Engineer: The target is 2-isopropylmalate synthase from Enterobacteriaceae, possibly just one domain of it: MARIKTAPRQLLDYRTESQADGSLQLWARIQTQDGVITLQGKGNGLLSAAADAIKSRFALTLSIEDYHEHTLGRHSESRSAAYIRCIFRQGASHWGTGIDNDVSRASLQALLNALPVG

The starting binder is a nanobody, numbered sequentially along its chain: QVQLVESGGGLVQAGGSLRLSCAASGRTSSLHSAGWFRQAPGKEREFVAAINMLIDRAYYADSVKGRFTISRDNAKNTVYLQMNSLKPEDTAVYYCAAGLRASGLRRPESYNYWGQGTQVTVSS

Predicted complex (target, then binder):
């Protein structure tokens, strides 16, 4: 059974803008133990832009290798669970899980939860 | 609500190329997947290609891998299918699809919106 990571990084909010070159610019605010930080990054999709932001802010090597999602409960509840596996330096791999009514928020939180603790 | 409009279909000789476009309008910010399906007369609709828009990853049916490329332009809300080395068996109506979820991309049931279709005919 994969170890469930603690959630030391909580997504507060985010916004995106489409760029003229077809890429997506992301800004996200993250609650950490030490306060609120702002991430920004760029990519062709929401999570690739978030991964770019994380790589820059935390000086990590990171790639997203797996993505899964499903609905929790009945359709009227509309909650989403997202699961993301990331690969880091030397091939270490971690899964993160996120749950939110909005699949984009669930996915962003899953990515944050896949990061190394600390 | 999202509307999808395909274009770029037509008649082409075997070995030729076509590029299909799927322009999306409406509430496109909620879309997390896009795909192309095709249906030949007397056959079931089959998966061609899809993209998980969250992680920017493309998926292809085995029959088209290496010949077709799915791509997109976020600024234009448009998804493309570049079709190279076309064969007569590629003849079909091609449908663009878009979804609110980014899983189950090979299944038509995973998509919420569909275009009207564009005919592609490959002559031998």
């Amino acid at each position: 059974m994969a170890r469930i990571k603690t959630a030391p990084r909580q997504l507060l909010d985010y916004r995106t803008e489409s760029q003229a070159d077809g890429s997506l610019q992301l800004w996200a605010r993250i609650q950490t133990q030490d306060g609120v930080i702002t991430l920004q990054g760029k990519g062709n999709g929401l999570l690739s832009a978030a991964a770019d932001a994380i790589k820059s802010r935390f000086a990590l090597t990171l790639s997203i290798e797996d993505y899964h999602e499903h609905t929790l409960g009945r359709h009227s509840e509309s909650r989403s669970a997202a699961y993301i596996r990331c690969i880091f330096r030397q091939g270490a791999s971690h899964w993160g899980t996120g749950i939110d009514n909005d699949v984009s928020r669930a996915s962003l939180q899953a990515l944050l939860n896949a990061l190394p603790v600390g | 609500q999202v509307q999808l409009v395909e274009s770029g279909g037509g008649l082409v000789q075997a070995g030729g190329s076509l590029r299909l476009s799927c322009a999306a309008s409406g509430r496109t910010s909620s879309l997390h997947s896009a795909g192309w399906f095709r249906q030949a007369p007397g056959k079931e609709r089959e998966f061609v290609a899809a993209i998980n828009m969250l992680i920017d990853r493309a998926y292809y049916a085995d029959s088209v891998k290496g010949r077709f490329t799915i791509s997109r332009d976020n600024a234009k809300n448009t998804v493309y299918l570049q079709m190279n080395s076309l064969k007569p068996e590629d003849t079909a109506v091609y449908y663009c699809a878009a979804g609110l979820r980014a899983s189950g991309l090979r299944r038509p049931e995973s998509y919420n919106y569909w275009g009207q279709g564009t005919q592609v005919t490959v002559s031998s």

Where does it sit?

Analyst: On a patch of helices, strands and a loop. The target's Asn44 and Gly45 lead into a helix bearing Leu46, Leu47 and Ser48. Ile64, Glu65, Tyr67 and Glu69 lie along a strand, and Val103 and Ser104 on another helix. All structures and outcomes here are computed predictions, not assay results. Each round is compared with the template, the best design so far.

Engineer: Would you expect Ala102→His, in CDR3, to loosen the binder's hold?

Analyst: Yes, the predicted hold is far looser. Alanine rests against the target's Tyr67 and hydrogen-bonds through its backbone to Glu69. With histidine, no reliable placement emerges. The ring may be too bulky for a spot so close to the target's strand.

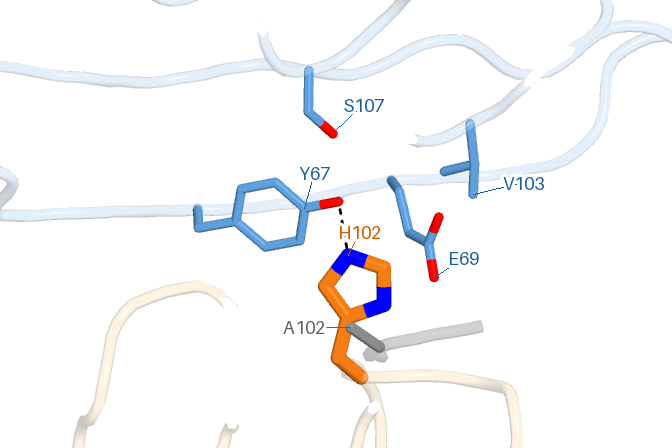
Binder swap Ala102→His near target Tyr67, Glu69 and Val103, with the old side chain gray, the new one orange and target residues blue. Throughout, dashed lines are the polar contacts of just the one model drawn; only those that persist from model to model count as bonds in the text.

Engineer: Is the His32→Leu version, changed in CDR1, a better binder than the template?

Analyst: Yes, it is predicted to be better, and it becomes the template. Leucine gives up histidine's hydrogen bond to the target's Ser104 but stays against its Val103, plausibly a better match for a nonpolar side chain. Elsewhere, binder Arg101 gains a salt bridge to target Glu69, while binder Ile55 loses touch with target Tyr67.

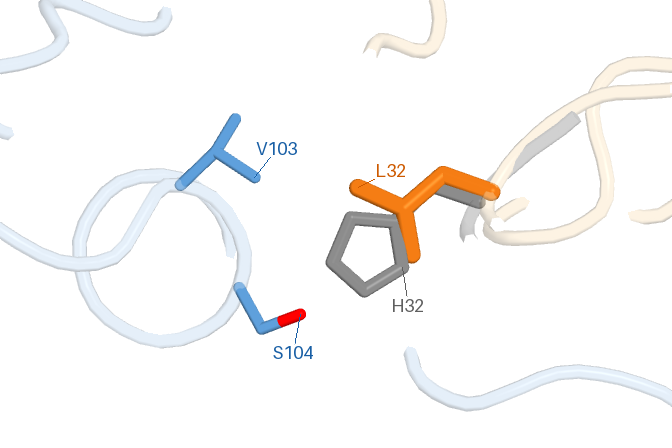
Binder swap His32→Leu beside target Val103 and Ser104.

Engineer: Suppose Ser103→Ile is present in CDR3. Does the binder become poorer?

Analyst: No, it is modelled as about as good, so the template stays. Serine hydrogen-bonds to the target's Glu69, whereas isoleucine only leans on it. Binder Asn74, in the framework, gains a backbone bond to target Gly22. The serine's bonds seem dispensable, or are offset.

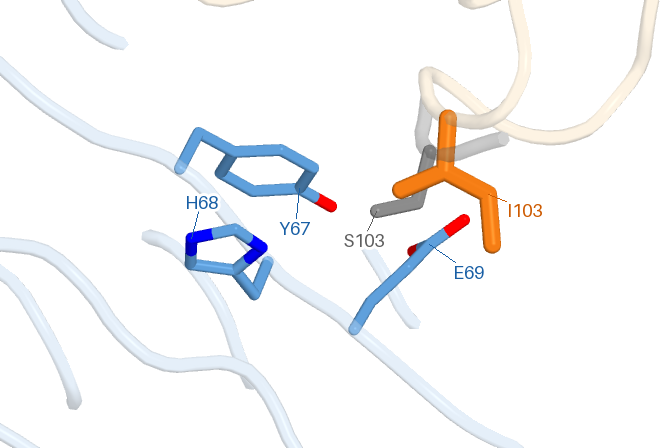
Binder swap Ser103→Ile with target Tyr67, His68 and Glu69.

Engineer: Would Asn52→Leu in CDR2, together with Ser103→Val, strengthen the grip?

Analyst: Yes, the predicted gain is large, and both swaps enter the template. Asparagine only grazes the target's Tyr67, while leucine settles against it, as suits an aromatic ring. The new valine has no lasting contact where serine bonded to target Glu69. Binder Leu32, Ile55 and Asp73 also pick up contacts with target Glu69, Tyr67 and Gly22, respectively. Better cover of the tyrosine is a plausible cause, but neither swap is tested alone.

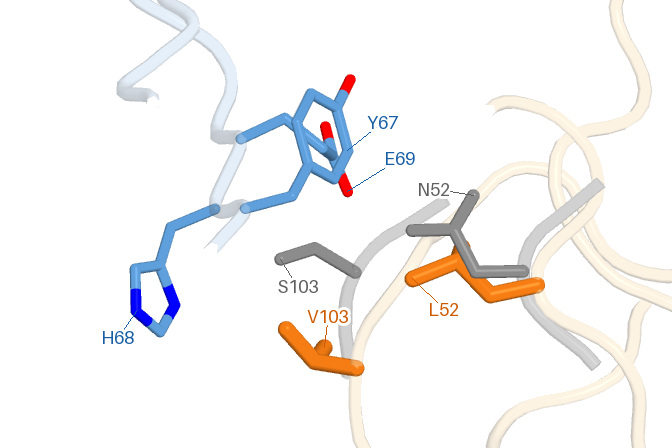
Binder swaps Asn52→Leu and Ser103→Val with target Tyr67, His68 and Glu69.

Engineer: Should I expect Leu100→Asp, in CDR3, to loosen the hold?

Analyst: Yes, the computed hold is much weaker. Neither residue keeps contact with the target, so the effect looks indirect. Binder Arg101 loses its packing and its hydrogen bond to the backbone of target Glu69, and binder Asp73 leaves target Gly22. Leucine may support the loop's shape in a way a charged residue cannot.

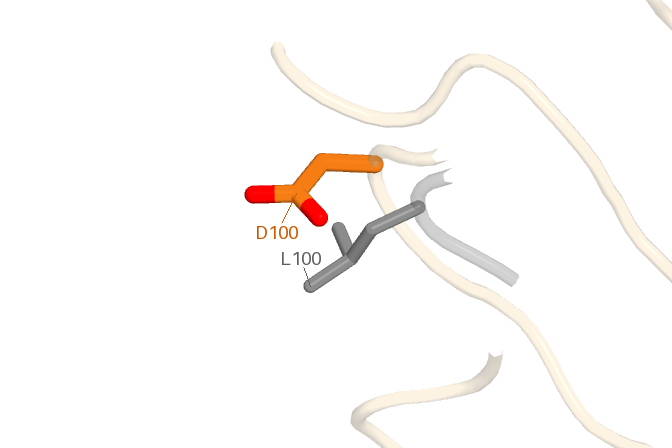
Binder swap Leu100→Asp, with no target residue close enough to be drawn.

Engineer: Does Asp56→Ser, in CDR2, make a better binder than the template?

Analyst: No, a far poorer one by prediction. Aspartate both touches and hydrogen-bonds to the target's Asn44. Serine keeps the touch but loses the bond, probably because its shorter hydroxyl side chain cannot meet the amide as the carboxylate does.

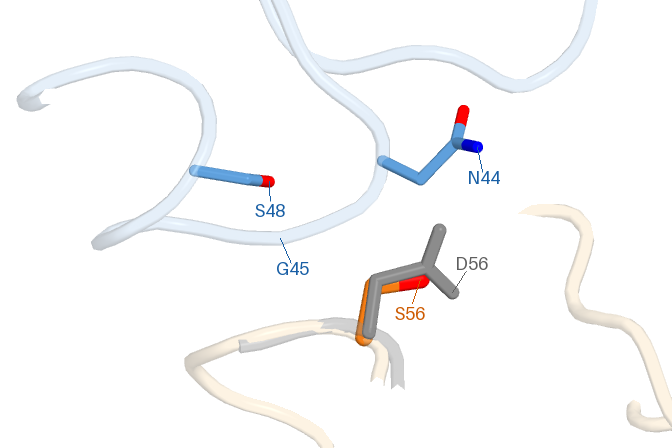
Binder swap Asp56→Ser with target Asn44, Gly45 and Ser48.

Engineer: With Leu54→Val in CDR2, would the binder be poorer?

Analyst: Yes, it is expected to be much poorer. Leucine nestles against the target's Leu46, Leu47 and Tyr67, while its backbone hydrogen-bonds to the backbone of Leu46, Leu47 and Ser48. The valine version finds no dependable position. Being shorter and branched next to the backbone, valine may fail to fill the space while preserving those bonds.

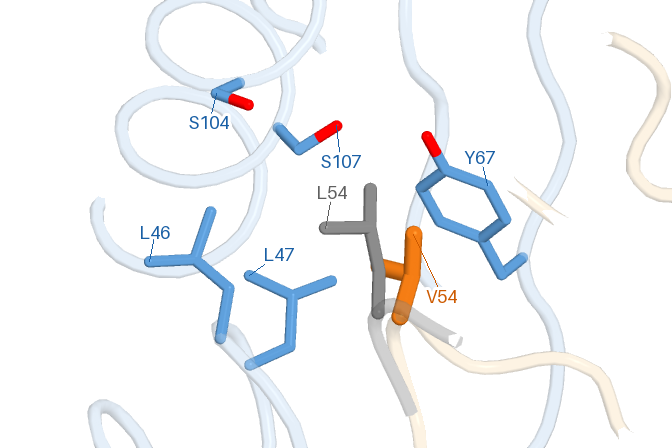
Binder swap Leu54→Val with target Leu46, Leu47 and Tyr67.

Engineer: Would Leu32→Phe with Leu54→Ile strengthen the grip?

Analyst: No, the modelled grip weakens sharply. Phenylalanine keeps leucine's contacts with the target's Glu69 and Val103 and adds Tyr67. Isoleucine loses the packing against target Leu46 and the backbone bond to Ser48, and binder Asp73 leaves target Gly22. The losses at binder position 54 suggest that shape matters even at equal size, though either swap could be responsible.

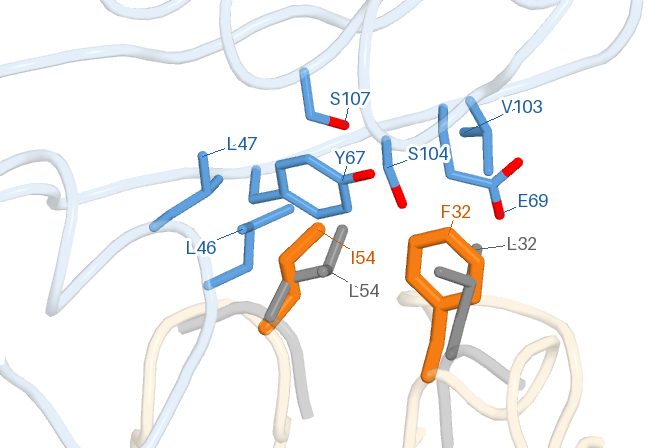
Binder swaps Leu32→Phe and Leu54→Ile with target Leu46, Leu47, Tyr67, Glu69 and Val103.

Engineer: Would you expect Leu54→Trp to loosen the hold?

Analyst: Yes, greatly, in the prediction. No trustworthy arrangement replaces leucine's fit against the target's Leu46, Leu47 and Tyr67. The indole is probably too large. With valine also faring badly, nonpolar character alone appears insufficient.

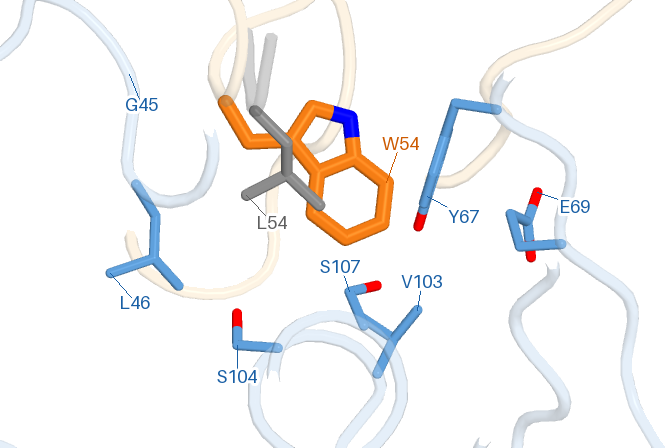
Binder swap Leu54→Trp, laid onto the earlier design's pose, with target Leu46, Tyr67 and Val103.

Engineer: Is a version with Asp56→Ser and Arg57→Lys, both in CDR2, better than the template?

Analyst: No, it is computed to be far poorer. In the template, aspartate bonds to the target's Asn44 and arginine to the backbone of its Ile64 and Glu65. The variant cannot be placed with confidence. Lysine keeps the charge but lacks arginine's broad spread of hydrogen-bond donors. Still, the serine swap is very costly by itself, so lysine's share is uncertain.

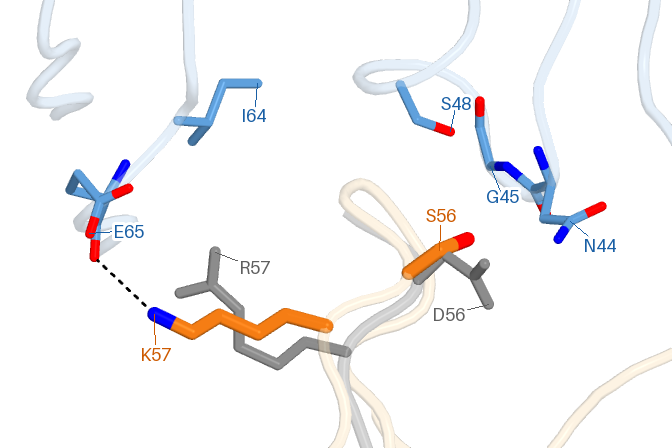
Binder swaps Asp56→Ser and Arg57→Lys with target Asn44, Ile64 and Glu65.

Engineer: Suppose Leu54→Gly and Leu100→Phe are both present. Is the binder poorer?

Analyst: Yes, far poorer in the model, with no convincing placement. Glycine removes the side chain that meets the target's Leu46, Leu47 and Tyr67, which could well be enough. Binder Leu100 has no stable target contact to lose, and phenylalanine's own effect there cannot be separated.

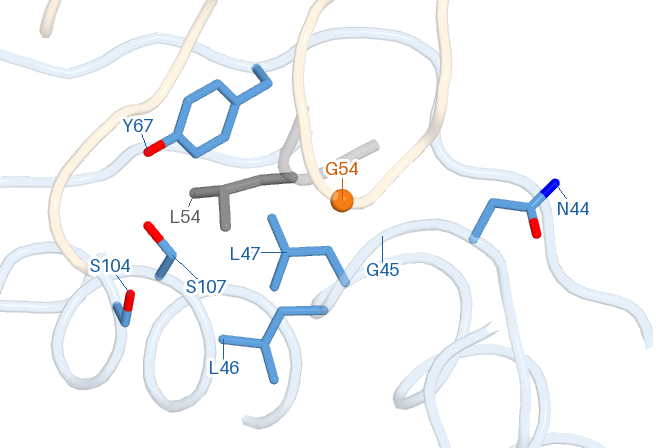
Binder swap Leu54→Gly, laid onto the earlier design's pose, with target Leu46, Leu47 and Tyr67.

Engineer: Would Ile55→Pro and Arg57→Asn, in CDR2, strengthen the grip?

Analyst: No, predicted binding falls steeply, and the binder's position becomes uncertain. The template's isoleucine sits against the target's Leu47, Ile64 and Tyr67, and its arginine reaches the backbone of Ile64 and Glu65. Proline could distort the loop, and asparagine may be too short to reach. Either or both could explain the fall.

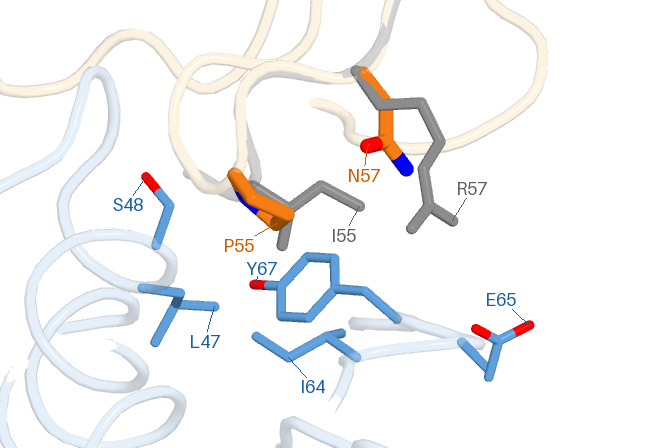
Binder swaps Ile55→Pro and Arg57→Asn, laid onto the earlier design's pose, with target Leu47, Ile64, Glu65 and Tyr67.

Engineer: Do you expect Leu32→Lys with Leu54→Phe to loosen the hold?

Analyst: Yes, the expected hold is much looser, and no reliable complex emerges. Lysine could in principle pair with the target's Glu69, but it brings charge to where leucine touches target Val103. Phenylalanine may crowd the space by target Leu46, Leu47 and Tyr67, as tryptophan seems to. The pairing leaves the cause open.

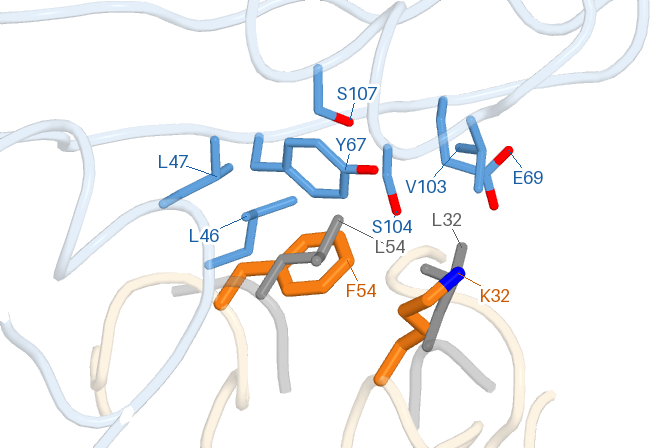
Binder swaps Leu32→Lys and Leu54→Phe with target Leu46, Leu47, Tyr67, Glu69 and Val103.

Engineer: Is the Arg101→Leu version, changed in CDR3, the better binder?

Analyst: No, it is predicted to be much poorer. Arginine lies along the target's Glu69, forms a salt bridge with it and hydrogen-bonds to its backbone. Leucine's side chain can supply neither polar link, which probably explains why this version has no well-defined placement.

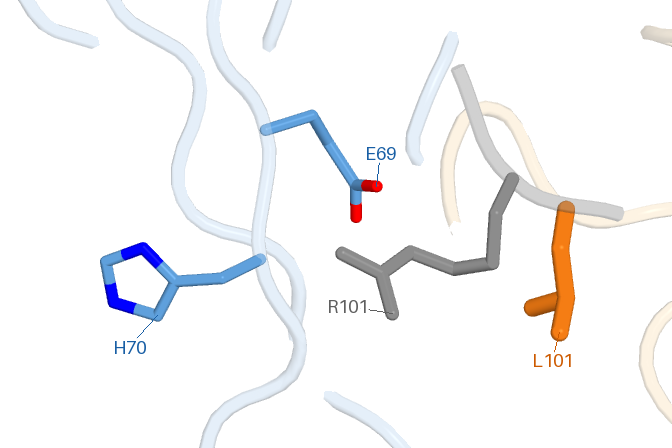
Binder swap Arg101→Leu with target Glu69 and His70.

Engineer: If Ile55→Leu is present, does the binder become poorer?

Analyst: Yes, poorer by prediction, though the drop is not a large one. Both side chains meet the target's Leu47, Ile64 and Tyr67, and the only contact lost is between binder Asp73 and target Gly22. That does not clearly explain the result. Isoleucine's branching may simply fit better.

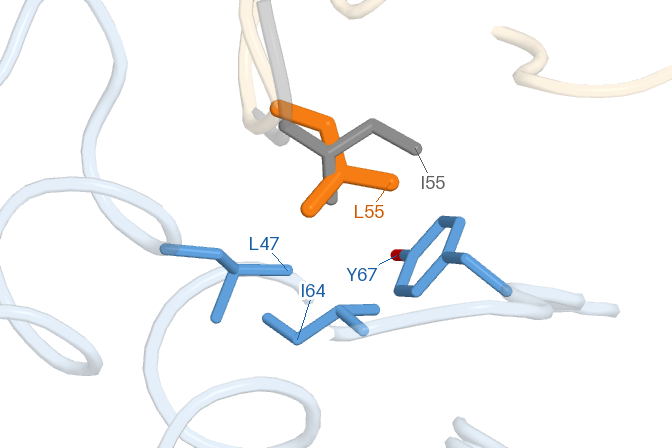
Binder swap Ile55→Leu with target Leu47, Ile64 and Tyr67.

Engineer: Would Met53→Leu, in CDR2, strengthen the grip?

Analyst: Yes, it strengthens predicted binding and joins the template. Methionine only brushes the target's Asn44, Gly45 and Leu46, and leucine brushes just the latter two. Binder Arg72, in the framework, now rests against target Asn44. Direct contacts explain little here, though the less flexible leucine may steady the loop.

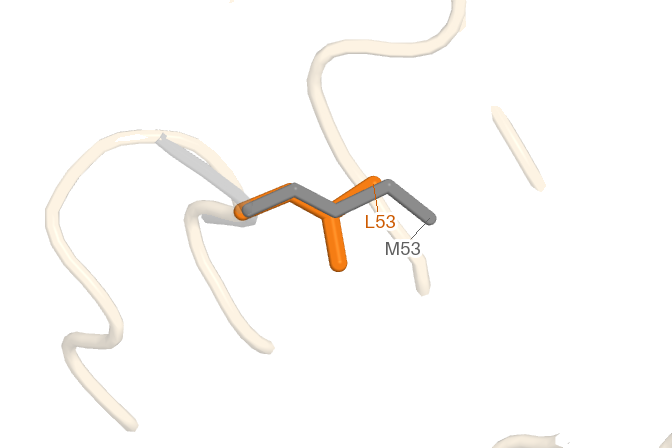
Binder swap Met53→Leu, with no target residue close enough to be drawn.

Engineer: Would you expect Leu32→Gly to loosen the hold?

Analyst: Yes, the computed loss is large. Leucine touches the target's Glu69 and Val103, and with glycine the binder has no assured position. Removing the side chain probably leaves a gap and makes CDR1 more mobile.

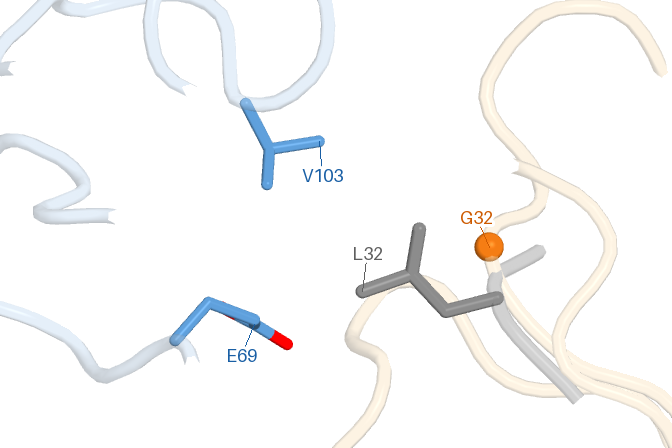
Binder swap Leu32→Gly with target Glu69 and Val103.

Engineer: Is the Leu32→Ser version better than the template?

Analyst: No, it is modelled as far poorer. Serine loses the target's Val103 and hardly reaches Glu69. Binder Leu52 also comes off target Tyr67, and binder Arg101 loses its packing and its bond to the backbone of target Glu69. Leucine's bulk seems to help hold neighbouring contacts in place.

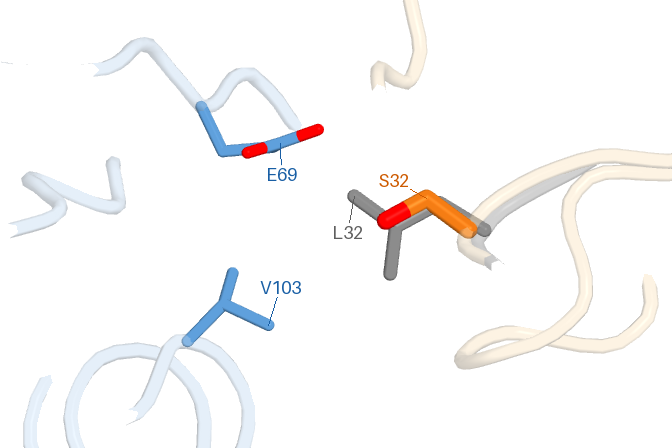
Binder swap Leu32→Ser with target Glu69 and Val103.

Engineer: Which design comes out best overall?

Analyst: The one carrying His32→Leu, Asn52→Leu, Met53→Leu and Ser103→Val. It is predicted to bind far better than the start, with a confidently modelled interface.

Its sequence is: QVQLVESGGGLVQAGGSLRLSCAASGRTSSLLSAGWFRQAPGKEREFVAAILLLIDRAYYADSVKGRFTISRDNAKNTVYLQMNSLKPEDTAVYYCAAGLRAVGLRRPESYNYWGQGTQVTVSS

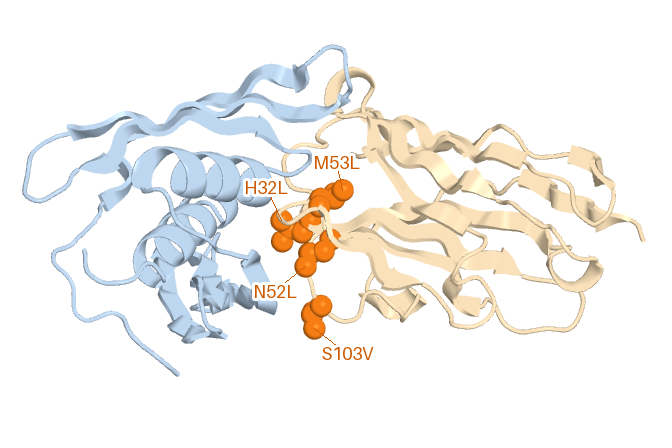
The whole final complex, with the target pale blue, the binder pale orange and side chains that differ from the start as orange spheres.

Engineer: So what does this target want from a binder?

Analyst: The predictions favor closely fitted nonpolar side chains over the target's Leu46, Leu47, Ile64, Tyr67 and Val103. On the binder, that means Leu54, whose backbone also bonds to the helix at target Leu46, Leu47 and Ser48, along with Ile55 and Leu32. Binder Leu52 adds cover on target Tyr67, though its benefit is seen only together with binder Val103.

Around that core, they favor polar links: binder Asp56 to target Asn44, and binder Arg101 to target Glu69. The best design also keeps Arg57 bonded to the backbone of target Ile64 and Glu65, and framework Arg72, Asp73 and Asn74 against the target's Gly22 and Asn44 region. Binder Leu53 and Leu100 are favored despite little or no direct contact.

In the binder, the predictions argue against changing the size or branching of Leu54, shrinking Leu32, replacing the small Ala102 with a bulky ring, putting an acid at position 100, or giving up the polar links of Asp56 and Arg101.